Engineer: What is the target?

Analyst: It is an LptE family protein from Verrucomicrobiales. The sequence may cover just one domain.

Engineer: The target sequence is: MSSCIGYKLGNNKPTNLQRINSVSVPIFKNETLEPRLQTLVTNATVKALQQAGTYRISKPELSDATLFATIKNISRKQLRSTRENVLKTKEIEIIIDVIFSVEENRTGKILDKGTIKGNSTSYLDSNFQLTKRQAIQLAANDLAKKISARISEGF

The starting minibinder, 67 residues long, is: DNSLRDQIIEFLRDLIDDFNDMLQNLRYLMEESDDEDQRDYAEEFAEQMMQEMMDDLQKMFDLLQQQ

Co-folded model of the target and the binder:
Amino acid sequence: MSSCIGYKLGNNKPTNLQRINSVSVPIFKNETLEPRLQTLVTNATVKALQQAGTYRISKPELSDATLFATIKNISRKQLRSTRENVLKTKEIEIIIDVIFSVEENRTGKILDKGTIKGNSTSYLDSNFQLTKRQAIQLAANDLAKKISARISEGF
Amino acid sequence: DNSLRDQIIEFLRDLIDDFNDMLQNLRYLMEESDDEDQRDYAEEFAEQMMQEMMDDLQKMFDLLQQQ
Repeated sequence: MSSCIGYKLGNNKPTNLQRINSVSVPIFKNETLEPRLQTLVTNATVKALQQAGTYRISKPELSDATLFATIKNISRKQLRSTRENVLKTKEIEIIIDVIFSVEENRTGKILDKGTIKGNSTSYLDSNFQLTKRQAIQLAANDLAKKISARISEGF
Repeated sequence: DNSLRDQIIEFLRDLIDDFNDMLQNLRYLMEESDDEDQRDYAEEFAEQMMQEMMDDLQKMFDLLQQQ
């Protein structure tokens, strides 16, 4: 008994994006005061889209659509702290908020839009198991994965 | 000021990491394609990302010089 295994090449694209085969990703806008977020989030998003393989990434003049995004906020939420110990170790959550849209290049039509939050949870202390950069990068990676999943698989 | 020097070193280390991440993305885009359009995208992406990194570095230096 043999069966087809290994791959289903199903196109799981959202209905509104079914005709889109190529996407341009300009550098995202950064409306926050945290430097480098636009580079971290954009780079992570391009990598996530390449790994998904759903869209060919090309320049705007030659792509079917453009993914625009604006980073609206980055926040830190202290999840855990012990104050009785004169604590230097904190459990924190980093949250990055983005507003995105996918615009069809030929028509200017908005094919998808929304708000996505990326987050990470980490421990920061004077000995640092993670640096600030690494903690923010983890949140940016989560955000990028969600953006990619949204436009590749319809979340 | 040791704290200031440490901040500069940390920021530069962060930029180097950003640069390496960008280079990995560029290699991936170019190595999988003989496609001129994807290579052109990679060149424009690299230029824009480098400019953003240099702008961020300049902003950091400006803030440090105000002290």

Where does it sit?

Analyst: Its first and second helices lie across a target helix running through T39, N43 and Q50, and reach R36, R56, K59 and R133 around it. All structures and effects here are computed by structure prediction, not measured.

Engineer: The first trial is M49K/E52R. Binder M49 and E52 touch target I27; M49 also meets target T39, and E52 hydrogen-bonds to target Q38. What happens?

Analyst: Predicted affinity is much lower, and the binder has no reliable placement. Added positive charge may suit this basic site poorly.

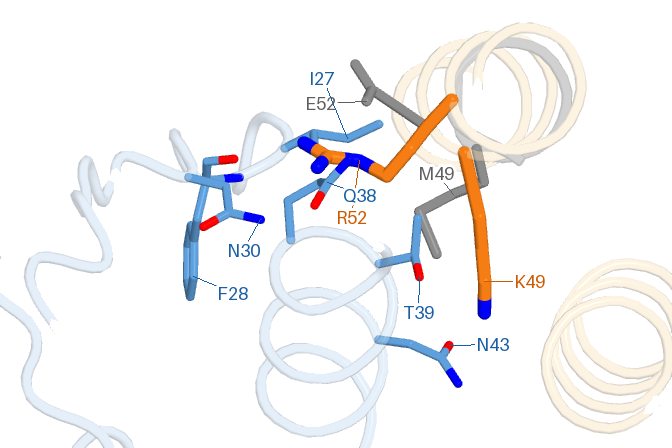
M49K/E52R overlaid on the earlier pose near target I27, Q38 and T39, with old side chains gray, new ones orange and target residues blue. These views use one predicted model apiece and draw its polar contacts as dashes; the text goes by what most predictions agree on, which may be fewer bonds.

Engineer: What about D40N/D56Y? Binder D40 forms a salt bridge with target K59, and D56 hydrogen-bonds to the backbone of target R36.

Analyst: The pair is predicted to be very harmful, leaving the pose uncertain. Lost charge or tyrosine's bulk could be responsible.

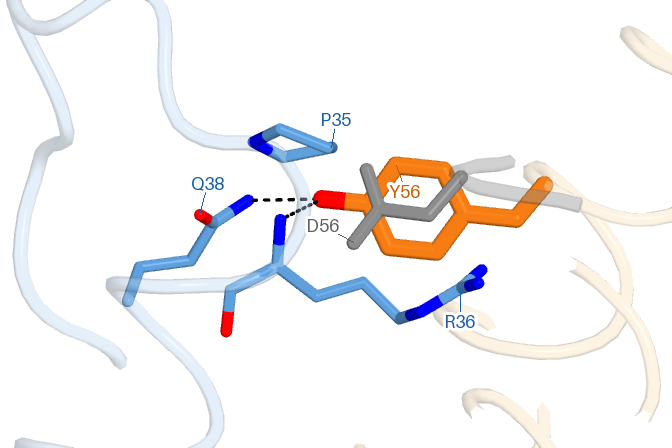
D56Y beside target P35, R36 and Q38.

Engineer: In F11L/D21G, F11 rests against target P35 and R36, while D21 pairs with target R133.

Analyst: Predicted affinity falls sharply, and no dependable complex emerges. Leucine offers less surface, while glycine removes a charge and may loosen the helix.

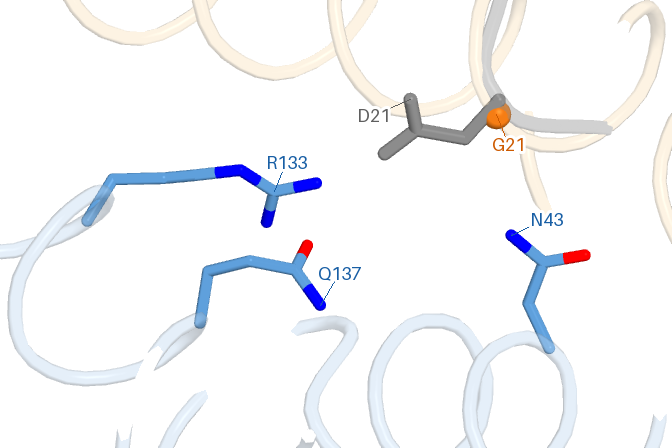
D21G near target N43, R133 and Q137.

Engineer: And D14N alone? D14 touches target R36 and R133, forming a salt bridge with R36.

Analyst: That is predicted to be harmful. Asparagine still touches both arginines but loses the bridge. Its shape is similar, so the charge probably matters.

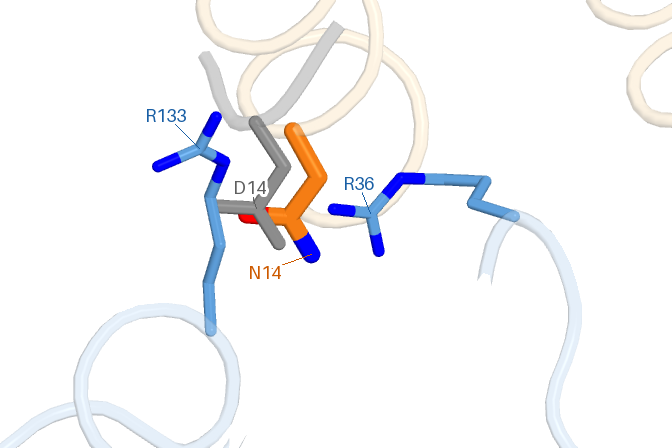
D14N with target R36 and R133.

Engineer: D35L/D37Y replaces aspartates that pair with target R56. D37 also touches target L62.

Analyst: Predicted affinity is lower. Leucine only grazes R56, while tyrosine hydrogen-bonds to it and contacts target S58 and L62. Those contacts apparently cannot replace the salt bridges.

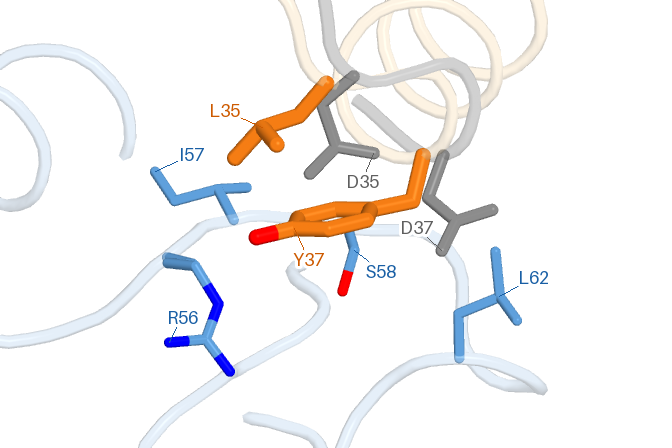
D35L/D37Y around target R56, S58 and L62.

Engineer: How about L29G/Y41W? L29 meets target Q50. Y41 lies along target I57, S58 and K59 and hydrogen-bonds to the backbone of target V25.

Analyst: Together they are predicted to be harmless, with no clear gain, so they are not kept. Glycine hardly reaches Q50, and tryptophan loses the hydrogen bond but adds target V46. Gains and losses may cancel.

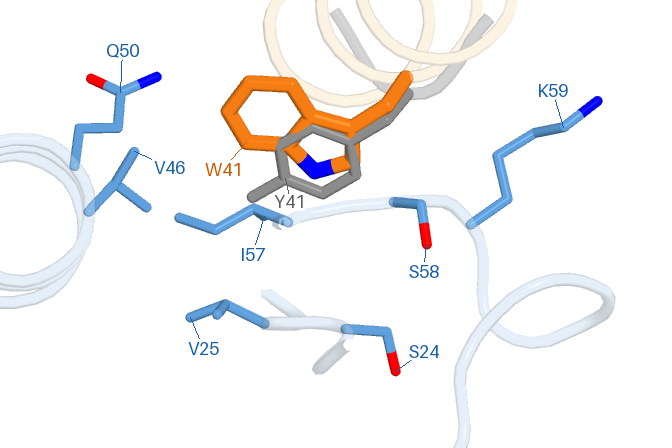
Y41W among target V25, V46, I57, S58 and K59.

Engineer: D35E/E52D lengthens the acid at target R56 and shortens the one at target I27 and Q38.

Analyst: The prediction is much lower affinity, with no trustworthy pose. Charge is conserved, so reach or backbone preference may matter at one or both positions.

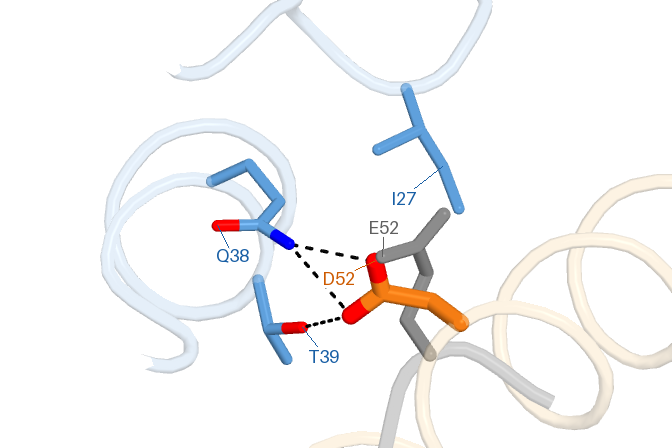
E52D near target I27, Q38 and T39.

Engineer: Next is M49F, replacing the methionine against target I27 and T39.

Analyst: It is predicted to be helpful and becomes the working design. Phenylalanine contacts T39, and binder M22 now meets target N43. A rigid ring may fill this space better, though the contacts alone don't explain the gain.

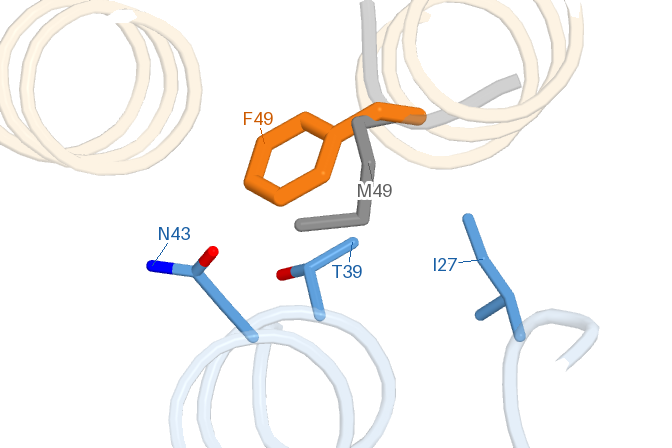
M49F beside target I27, T39 and N43.

Engineer: What does E44Y/Q48E do? E44 sits near the like-charged target E61, and Q48 skims target P26 and I27.

Analyst: Predicted affinity drops steeply. Tyrosine lies against target K59 and P60, and glutamate against I27. Binder D40 loses its bridge to K59, so the ring may disturb that pairing, though neither mutation is isolated.

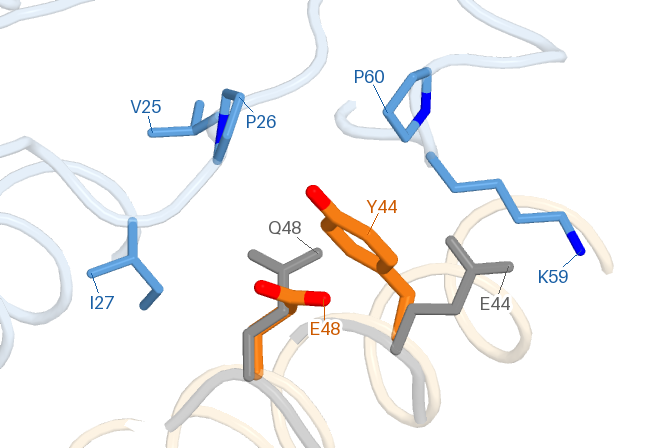
E44Y/Q48E near target I27, K59 and P60.

Engineer: In D37E/F49L, D37 pairs with target R56 and touches L62, while F49 rests on target T39.

Analyst: This is predicted to be very harmful. Glutamate keeps the bridge and leucine touches target I27 and T39, but binder F11 loses target P35. The lost ring or longer acid may shift the binder.

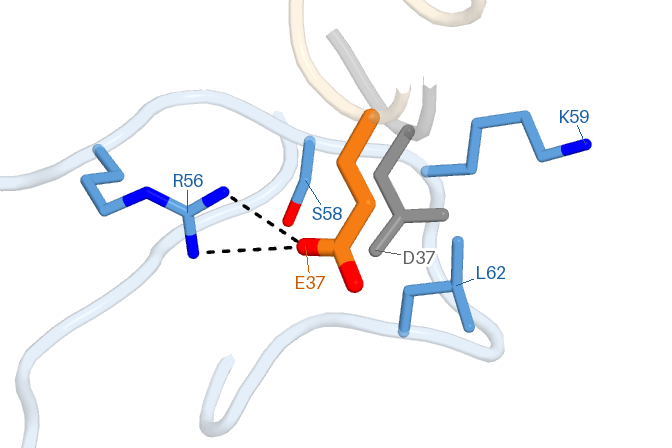
D37E with target R56, S58, K59 and L62.

Engineer: Then comes D18L/F45L. D18 bridges target R36 and R133, and F45 covers target I27, T42 and V46.

Analyst: Predicted affinity is far lower, and the placement becomes unreliable. Losing either the charge between the arginines or the broad aromatic surface could explain it.

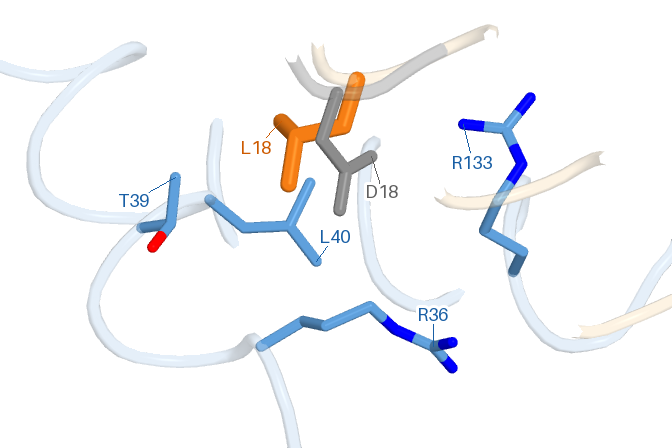
D18L near target R36, L40 and R133.

Engineer: And D17A? In the working design, D17 only brushes target R133.

Analyst: It is predicted to be harmless, leaving affinity about level, and is not adopted. Alanine brushes R133 too, which suggests this acid is peripheral.

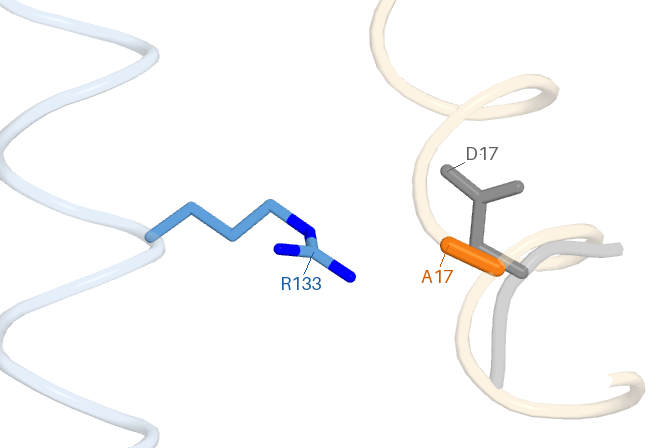
D17A beside target R133.

Engineer: E47K/M53E changes residues that make no consistent contact with the target.

Analyst: Predicted affinity is higher, and both join the working design. Binder K47 stays clear, while E53 forms a salt bridge with target R36 and a hydrogen bond to target T39. That makes E53 the likelier contributor, although binder E44 also leaves the vicinity of target E61.

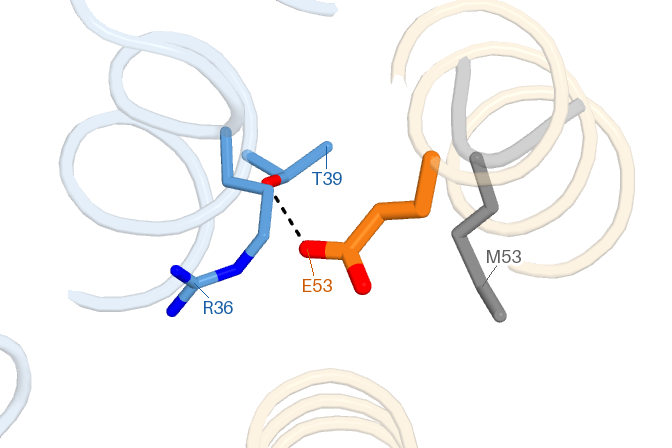
M53E with target R36 and T39.

Engineer: What of D35Y/D56G? D35 pairs with target R56. D56 touches target P35 and hydrogen-bonds to target Q38 and the R36 backbone.

Analyst: The combination is predicted to be strongly harmful. Tyrosine leans on R56 without a salt bridge, and glycine loses hold of the target. Anchors at opposite ends of the second helix probably weaken together.

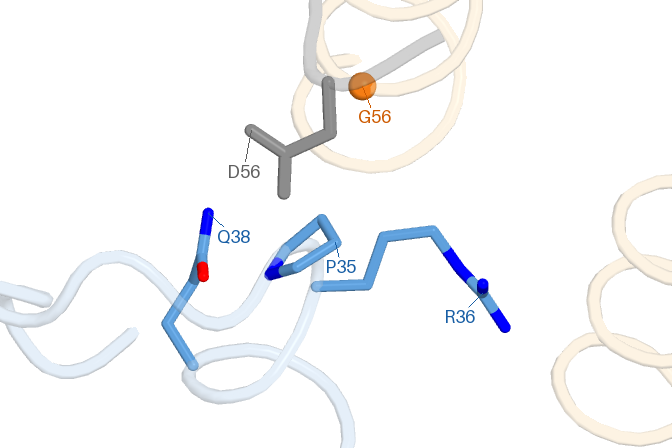
D56G near target P35, R36 and Q38.

Engineer: M22A shortens a residue that only grazes target N43.

Analyst: Predicted affinity goes down. Alanine still grazes N43, but binder D21 trades its bridge with target R133 for a hydrogen bond to N43. Methionine may help position the first helix.

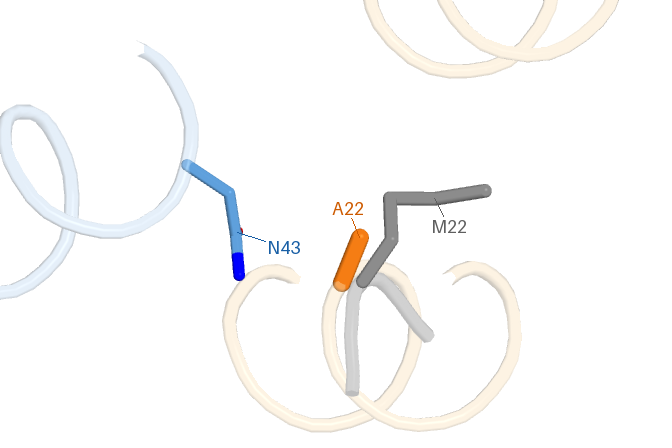
M22A beside target N43.

Engineer: In Q38V/E52S, the binder's Q38 touches target R56 and hydrogen-bonds to the target I57 backbone. E52 contacts target I27 and the target's own Q38.

Analyst: The pair is predicted to be helpful and enters the working design. Valine makes only light contact, and serine keeps the hydrogen bond to target Q38. Binder L29 gains target I57, and D37 gains target S58 and K59, so smaller side chains may allow closer seating.

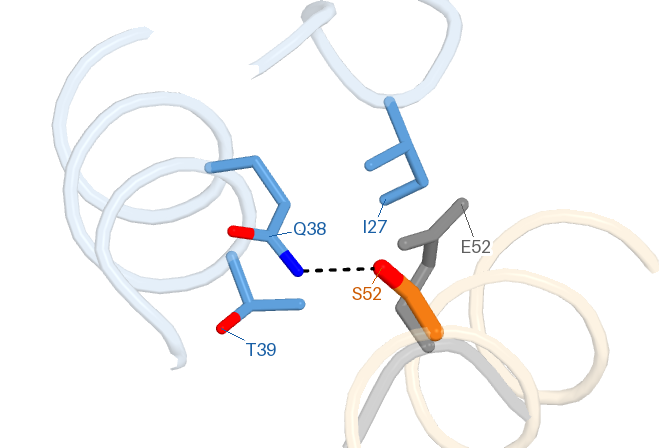
E52S near target I27, Q38 and T39.

Engineer: What about M22A/L23M? M22 lightly touches target N43, and L23 has no lasting target contact.

Analyst: It is predicted to be harmful. Neither position gains contacts. Binder D21 picks up target N43 and K47, but D14 loses its bridge to target R36 and F11 loses target P35. As with M22A alone, the first helix seems to shift.

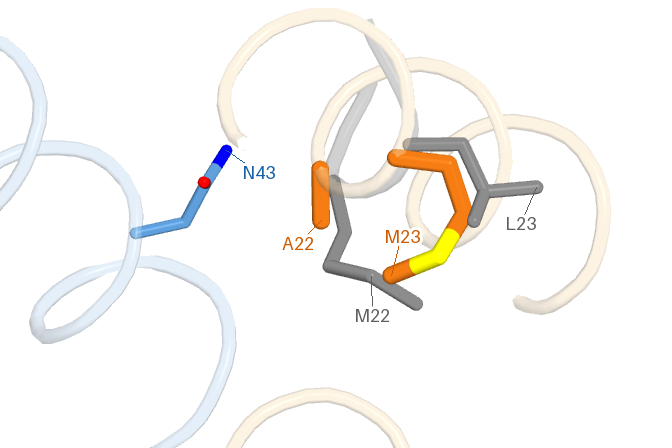
M22A/L23M near target N43.

Engineer: Which design is best overall?

Analyst: The one carrying Q38V/E47K/M49F/E52S/M53E, with a confidently modelled interface and much higher predicted affinity than the start. Its sequence is: DNSLRDQIIEFLRDLIDDFNDMLQNLRYLMEESDDEDVRDYAEEFAKQFMQSEMDDLQKMFDLLQQQ

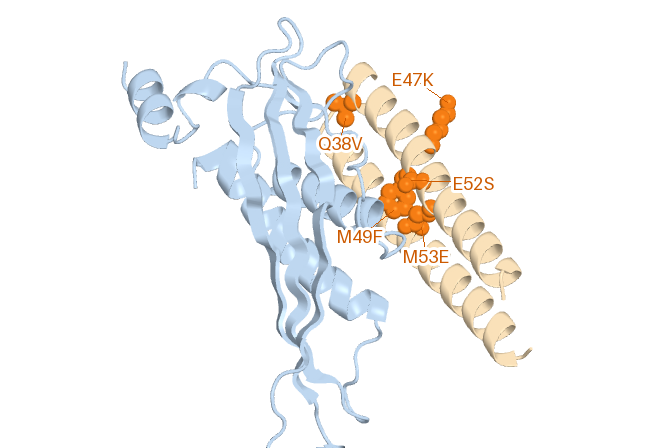
The final complex, with the target pale blue, the binder pale orange and the changed side chains as orange spheres.

Engineer: What does this target want from a binder?

Analyst: The predictions favor acids facing its basic residues: binder D14, D18 and D21 at target R36 and R133, D35 and D37 at target R56, and D40 at target K59. Between these groups, they favor aromatic Y41, F45 and F49 over the surface around target V25, I27, T39 and V46, with F11 at target P35. Binder S52, E53 and D56 supply hydrogen bonds around target R36, Q38 and T39, and N25 bonds to target N43.

They argue against neutralizing the bridging acids, shrinking the aromatics, putting positive charge at binder positions 49 and 52, or trimming M22. Most of that evidence comes from paired mutations. Only the preferences for D14, M22 and F49, and the tolerance at position 17, rest on single changes.